# Reviewing an antibody Fv against KhpA

The target is the RNA-binding protein KhpA from Listeria monocytogenes serotype 4b.

Target sequence: MEELILSIVKPLVDHPEDVVITPEETDTSLTYKLSVSKEDMGRVIGKQGRIAKAIRTLVYAVGSKNDKKIRLEIIE

Starting Fv, numbered sequentially along each chain: VH: QVQLVQSGAEVKKPGSSVKVSCKASGYTFDNIYISWVRQAPGQGLEYLGIISLEYEMINYNEKFKGRVTITADKSTSTAYMELSSLRSEDTAVYYCARALVDEPDGYTDYDVWGQGTMVTVSS VL: DVVMTQSPLSLPVTLGQPASISCRSSQSLLNSNGNNLLYWFQQRPGQSPRRLIYKASNRASGVPDRFSGSGSGTDFTLKISRVEAEDVGVYYCMQSLQYPPTFGQGTKLEIK

Predicted starting complex, target first:
């Protein structure tokens, strides 16, 4: 999952070497924390629809055993 | 004719939490971006965070270090902002605003604003 | 964070005269596509902010043509060619090149 998200995000940024993804799970949600360089923040936020669509496609393909809410948090 | 309607004013004690709602209507797209901005009395504007209602893609202002939680309910077209561990300095009008995301530039500006929610933190 | 500095902070103007508000950023707001990610908002007394100018020089829909924005890089200007009574309020610049978006301190426009 994380590798696939990275493969979507890295081509969209100026500093692909700084892109890191970390899952964070709670009782009610699974949040992917996507870290990007400060210079790439606005670009990634602006392309949310393309990134989100790809992530949802991957989550659906893996299966829906988990009823937790999926979130993507974009951080520096 | 997009409209953003916020929940009513609140009075809170220090150390408690507040949750403000922002209901969006009048839009025709599957997705809308809502940003939260606050204004202390007689002061300027301060960004808190942004959320995509459809995708729940979120960014927070790091200044608030996990005190701010932004969520969405897609089925009601409503965004929520919760601020915890309230202090007197958190007394402000809290606005939601629709963020326009410009695909070529990938950046945000605010074309529609809610009416504001006054949050007063006092003993 | 990018620091946005407005001048003047208080701007008394005679009706029908021009007004000019300066906004300076602590770093260039020019993005890789050649756009300046600088925005101007108006907040009339007791109201929510209203968008006036986006990307430094583009007037938002419904904004009168007496409002214009100019500048590039770090220095930007909002101009009102002929001030009207309805223009009273506080004007803010904002940058969105770097997160978090940040605002200037505001310029209070008053009729003298």
């Amino acid at each position: 999952m994380e590798e696939l998200i990275l493969s979507i995000v890295k081509p969209l940024v100026d500093h692909p070497e700084d892109v890191v993804i970390t899952p964070e799970e709670t009782d009610t949600s699974l949040t992917y924390k996507l870290s990007v360089s400060k210079e790439d923040m606005g670009r990634v936020i602006g392309k949310q629809g393309r990134i989100a669509k790809a992530i949802r496609t991957l989550v659906y393909a893996v299966g829906s055993k988990n009823d937790k809410k999926i979130r993507l948090e974009i951080i520096e | 004719q997009v409209q953003l309607v916020q929940s009513g004013a609140e009075v809170k004690k220090p150390g408690s939490s507040v949750k403000v709602s922002c209901k969006a209507s009048g839009y025709t797209f599957d997705n809308i971006y809502i940003s939260w901005v606050r204004q202390a009395p007689g002061q300027g504007l301060e960004y808190l965070g942004i959320i995509s209602l459809e995708y729940e893609m979120i960014n927070y202002n790091e200044k608030f270090k996990g005190r701010v939680t932004i969520t969405a309910d897609k089925s009601t077209s409503t965004a929520y902002m919760e601020l915890s561990s309230l202090r007197s300095e958190d007394t402000a009008v809290y606005y939601c605003a629709r963020a326009l995301v410009d695909e070529p530039d990938g950046y945000t500006d605010y074309d529609v604003w809610g009416q504001g929610t006054m949050v007063t933190v006092s003993s | 964070d990018v620091v946005m500095t407005q001048s003047p902070l208080s701007l008394p103007v005679t009706l029908g005269q021009p007004a000019s508000i300066s906004c300076r950023s602590s770093q260039s707001l020019l993005n890789s596509n050649g756009n300046n990610l600088l925005y101007w908002f108006q907040q009339r007394p007791g109201q929510s902010p209203r968008r006036l100018i986006y990307k430094a020089s583009n007037r938002a829909s419904g904004v009168p043509d007496r409002f214009s924005g100019s500048g590039s890089g770090t220095d930007f200007t909002l101009k009102i060619s002929r001030v009207e009574a309805e223009d009273v309020g506080v004007y803010y610049c904002m940058q969105s090149l770097q997160y978090p978006p940040t605002f200037g301190q505001g310029t209070k426009l008053e009729i003298k």

Every structure and binding effect described here is predicted by computation, not measured.

## The VH loops at target Gln48, Lys69 and Arg71

Round 1 puts leucine in place of VH Tyr33, which rests against target Gln48, and tryptophan in place of VH Glu56, which forms salt bridges with target Lys69 and Arg71 and a backbone hydrogen bond with target Leu72. The variant performs about like the starting design in silico, so the start remains the parent sequence. VH Leu33 still meets target Gln48, while VH Trp56 keeps only a contact with target Arg71. Gains elsewhere, including a hydrogen bond from VH Asn31 to target Gln48, may offset the losses.

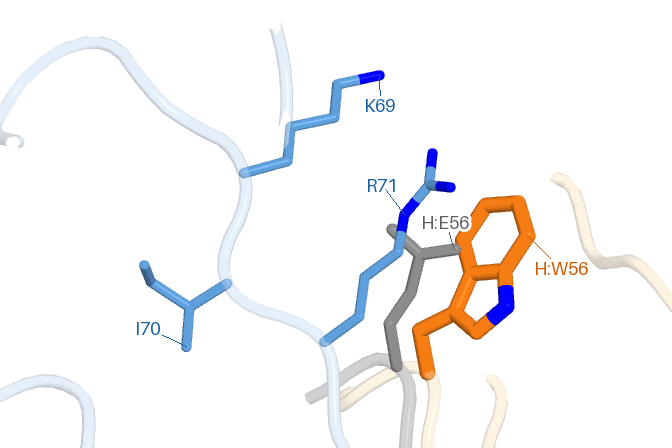
Tryptophan (orange) in place of VH Glu56 (gray), with target Lys69, Ile70 and Arg71 in blue. Each close-up shows one of several predicted models, with close polar atoms joined by dashes; the text goes by what most predictions agree on, which may be fewer bonds.

## VL CDR3 along the target's helical surface

In round 2, valine stands in place of VL Tyr99, which lies across target Met41, Gly42 and Ile45. Performance in silico hardly moves, and the parent sequence stays. Valine loses target Gly42 but still touches the methionine and isoleucine, suggesting that a smaller hydrophobic side chain can serve this patch.

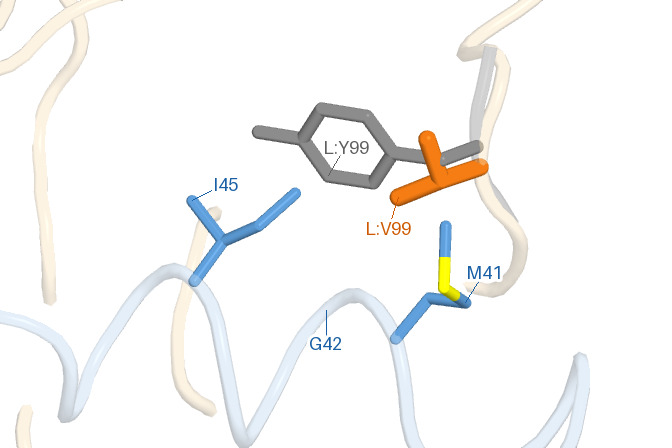
Valine in place of VL Tyr99, with target Met41, Gly42 and Ile45.

Round 3 tries aspartate in place of VL Gln98, which leans on target Lys38. The result is roughly level with the parent sequence in silico and is not kept. Aspartate forms a salt bridge with the lysine, but the cost of drawing both charges out of water may cancel the attraction.

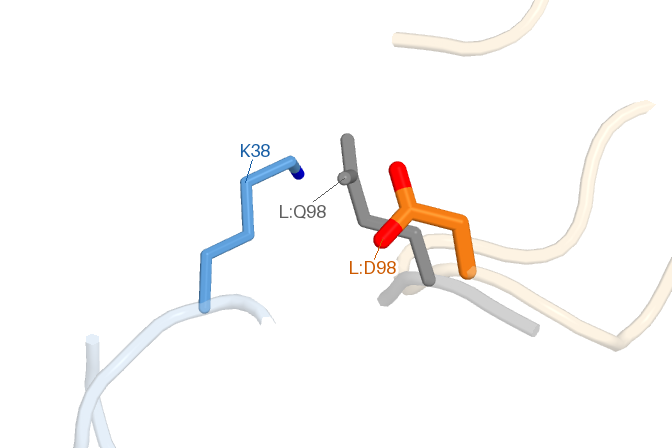
Aspartate in place of VL Gln98, beside target Lys38.

## VH positions 33 and 56

Round 4 combines asparagine in place of VH Tyr33, the neighbor of target Gln48, with tryptophan in place of VH Glu56, the charge partner of target Lys69 and Arg71. The pair outperforms the parent sequence in silico, and both substitutions carry forward.

VH Asn33 and VH Ser52 now hydrogen-bond to target Gln48, whose amide plausibly suits small polar partners. VH Trp56 lies against both basic residues and retains the backbone bond to target Leu72, without the salt bridges. Round 1 differs only by having leucine at VH position 33, which points to asparagine as the useful part.

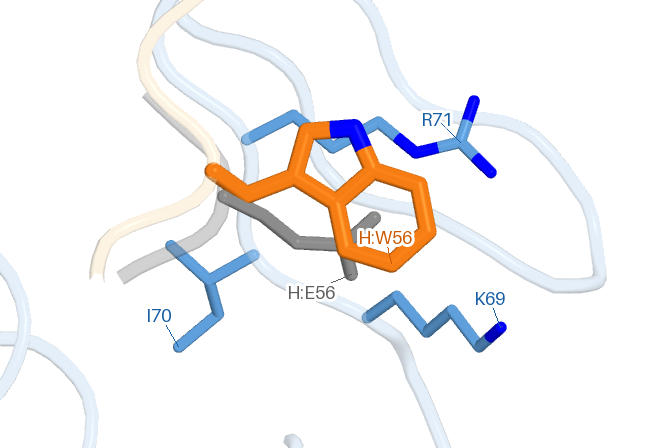
Tryptophan in place of VH Glu56, near target Lys69, Ile70 and Arg71.

Round 5 sets glutamine in place of VH Trp56, which contacts target Lys69, Arg71 and Leu72. It underperforms in silico, so tryptophan stays. The local contacts survive, although VH Met57 loses target Ile45 and VL Asp1 loses its salt bridge to target Lys38. A likely reason is that glutamine offers the basic side chains neither a broad ring nor an opposite charge.

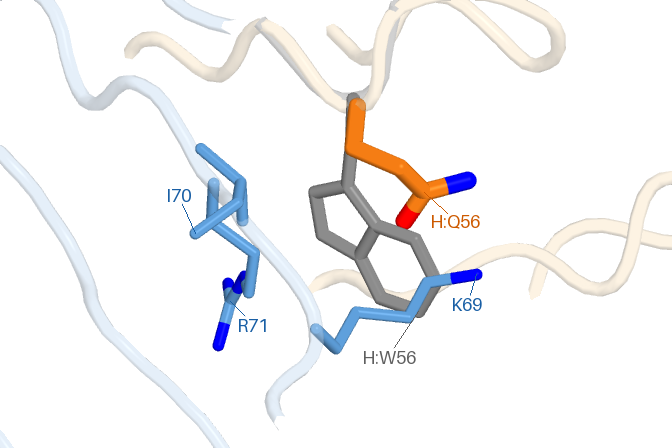
Glutamine in place of VH Trp56, with target Lys69, Ile70 and Arg71.

## VL CDR3 at target Lys38

Round 6 again puts aspartate in place of VL Gln98, next to target Lys38, now in the parent sequence from round 4. The variant underperforms by a wide margin in silico and is dropped. Aspartate only grazes target Lys38 and Glu39, VH Ser52 and Tyr55 lose target Gln48, and VH Lys74 approaches the similarly charged target Arg56. Since the substitution is neutral in round 3, its effect seems to depend on how the rest of the Fv sits.

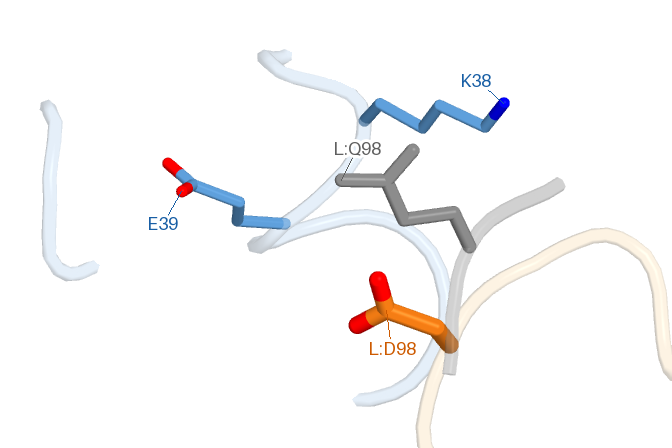
Aspartate in place of VL Gln98, with target Lys38 and Glu39.

## VH CDR2 between helix and strand

Round 7 introduces isoleucine in place of VH Met57, which nestles among target Ile45, Gln48, Leu72 and Ile74. In silico it underperforms the parent sequence, which keeps methionine. Isoleucine misses target Ile45, and nearby VH Tyr55 loses target Gln48 and Lys53. A shorter, branched side chain probably spans this largely hydrophobic surface less well than flexible methionine.

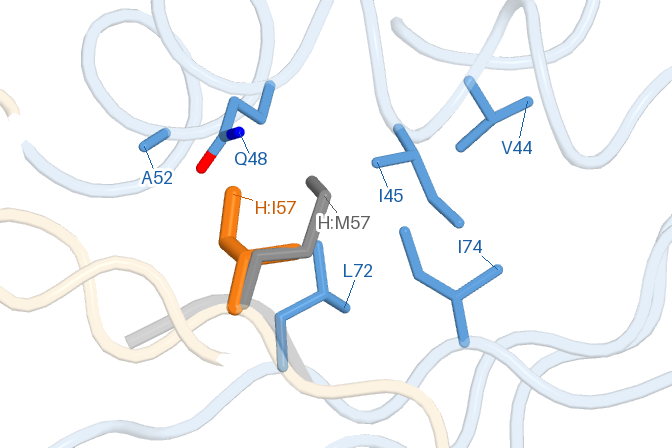
Isoleucine in place of VH Met57, among target Val44, Ile45, Gln48, Ala52, Leu72 and Ile74.

## Polar and charged contacts on the target helices

Round 8 has glutamate in place of VL Leu97, which just brushes target Glu39. This design underperforms in silico and is set aside. The new glutamate finds no lasting partner, and repulsion from target Glu39 may contribute.

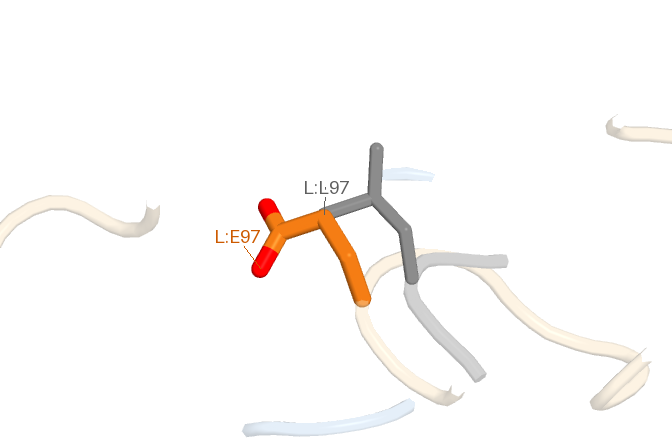
Glutamate in place of VL Leu97, with no target residue near enough to draw.

Round 9 puts tryptophan in place of VH Glu54, which holds target Arg56 through a salt bridge and a backbone hydrogen bond. The parent sequence outperforms this variant in silico and is retained. Tryptophan preserves the backbone bond but cannot pair charges, the likely cause of the decline. VH Tyr55 also loses target Lys53.

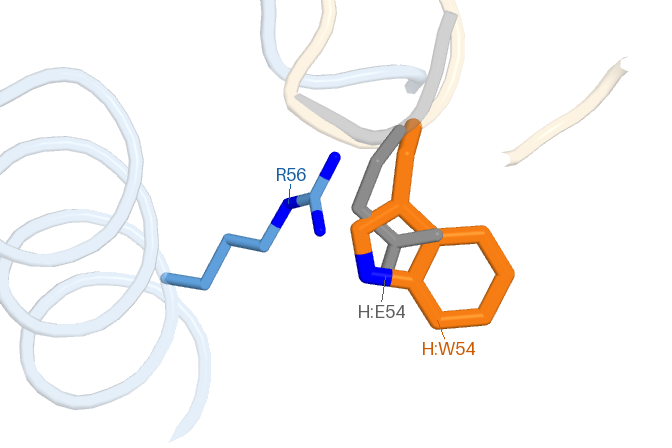
Tryptophan in place of VH Glu54, beside target Arg56.

With histidine in place of VL Gln98, round 10 alters the contact with target Lys38. The variant slightly underperforms in silico and is not adopted. Histidine has no stable hold on the target, and the hydrogen bond between VH Asn33 and target Gln48 disappears. Either loss could account for the small drop.

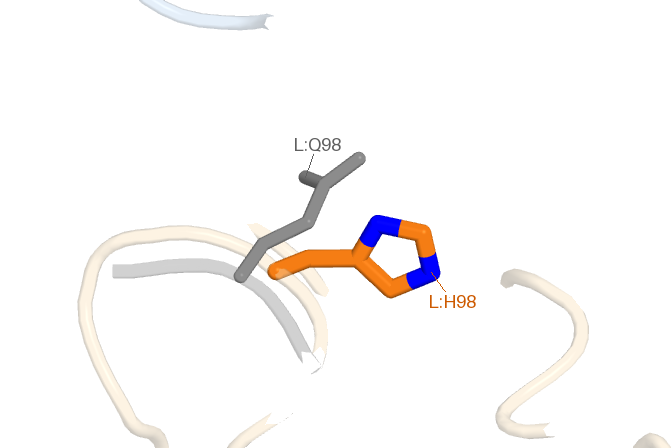
Histidine in place of VL Gln98, with the old binder overlaid on the new pose and no target residue near enough to draw.

Round 11 uses phenylalanine in place of VH Asn33, which hydrogen-bonds to target Gln48, and lysine in place of VH Glu54, which pairs with target Arg56. Together they underperform in silico, and neither is kept. Phenylalanine touches target Ile45 and Gln48 without the hydrogen bond, while lysine makes no persistent contact, perhaps because the arginine repels it. Their shares of the decline cannot be separated.

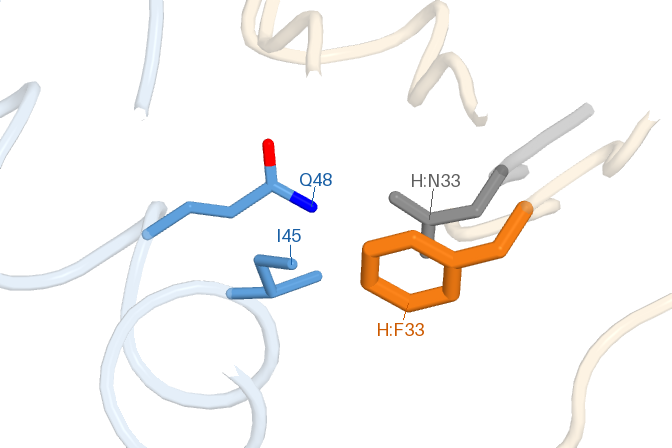
Phenylalanine in place of VH Asn33, with target Ile45 and Gln48.

Round 12 brings asparagine in place of VH Ser52, a hydrogen-bond partner of target Gln48, and arginine in place of VL Ser32, which skims target Arg43. The combination underperforms in silico, leaving the parent sequence unchanged. VH Asn52 maintains the hydrogen bond. VL Arg32 gains a salt bridge to target Asp14 but presses against the positive target Arg43. That repulsion is a plausible cost, though neither substitution is tested alone.

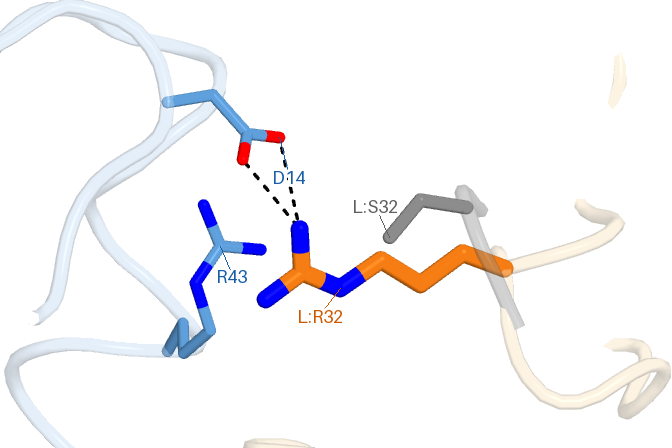
Arginine in place of VL Ser32, with target Asp14 and Arg43.

## VH CDR2 along the target strand

Round 13 places aspartate in place of VH Trp56, whose ring lies against target Lys69 and Arg71. This variant outperforms in silico and becomes the parent sequence. Aspartate forms a salt bridge with target Lys69, touches target Arg71 and keeps the backbone bond to target Leu72. The backbones of VH Ile70 and Ala72 also gain hydrogen bonds to target Arg71 and Lys69, respectively. Opposite charge appears to suit this basic strand better than bulk.

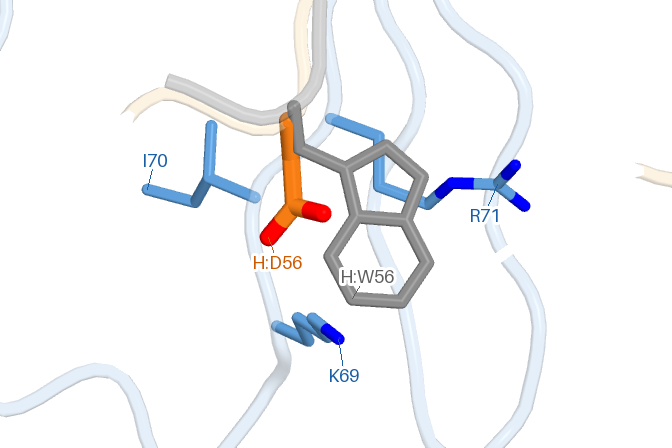
Aspartate in place of VH Trp56, with target Lys69, Ile70 and Arg71.

Round 14 tests glutamate in place of VH Asp56, which pairs with target Lys69 and rests against target Arg71. It slightly outperforms the parent sequence in silico and carries forward. Glutamate forms salt bridges with both residues, probably because its extra methylene extends the reach of the charge.

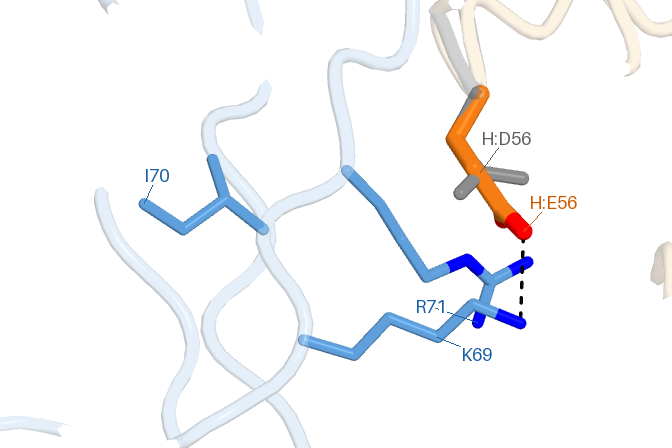
Glutamate in place of VH Asp56, with target Lys69, Ile70 and Arg71.

## VH CDR3 near target Lys47

Round 15 puts glutamate in place of VH Pro104, which lightly touches target Arg43 and Lys47. It underperforms slightly in silico, so proline stays. Despite the positive neighbors, glutamate settles on no partner, and VH Met57 and VL Gln98 lose target Ile45 and Lys38, respectively. Proline's rigidity may help hold the loop in shape.

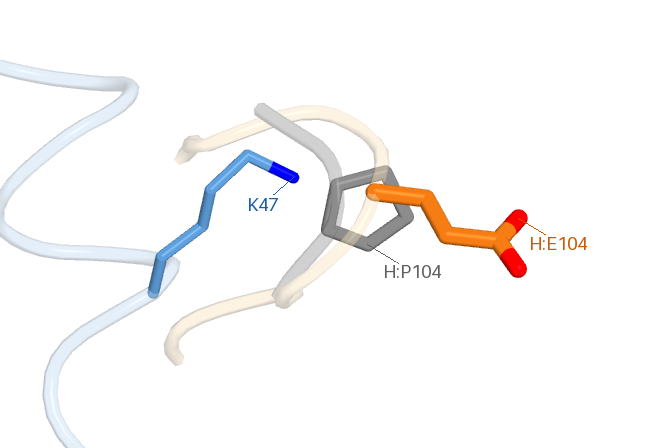
Glutamate in place of VH Pro104, near target Lys47.

## The interface as a whole

The best design overall comes from round 14: VH: QVQLVQSGAEVKKPGSSVKVSCKASGYTFDNINISWVRQAPGQGLEYLGIISLEYEMINYNEKFKGRVTITADKSTSTAYMELSSLRSEDTAVYYCARALVDEPDGYTDYDVWGQGTMVTVSS VL: DVVMTQSPLSLPVTLGQPASISCRSSQSLLNSNGNNLLYWFQQRPGQSPRRLIYKASNRASGVPDRFSGSGSGTDFTLKISRVEAEDVGVYYCMQSLQYPPTFGQGTKLEIK

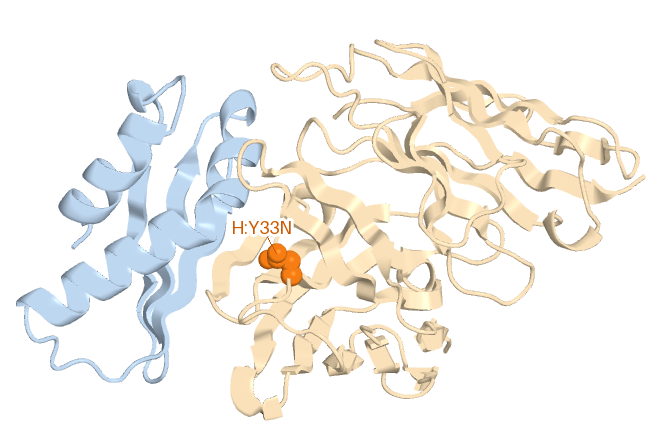
The final complex, with KhpA pale blue, the Fv pale orange and the side chain that differs from the start, VH Asn33, as orange spheres.

This design far outperforms the start in silico, and its interface is predicted with confidence. Because VH position 56 has returned to glutamate, the only net substitution is asparagine in place of VH Tyr33, which therefore accounts for the gain.

The predictions favor small hydrogen-bonding side chains around target Gln48, as VH Asn33 and Ser52 provide. They also favor acids facing the target's basic residues: VH Glu54 at target Arg56, and VH Glu56 at target Lys69 and Arg71. At VH position 56, aspartate comes close, followed by tryptophan and then glutamine.

In the model, backbone hydrogen bonds from VH Glu56 and Ile58 fasten the loop to the strand carrying target Leu72 and Ile74, and the long, flexible VH Met57 reaches across to target Ile45. VL position 99 accepts tyrosine or valine against target Met41 and Ile45, while nothing tried improves on VL Gln98.

The predictions argue against isoleucine at VH position 57, against removing the acid at VH position 54, and against adding acids at VL positions 97 and 98 or VH position 104. An extra salt bridge alone is a poor guide, since one between VH Glu103 and target Arg50 appears in several variants and none of them outperforms its parent sequence in silico.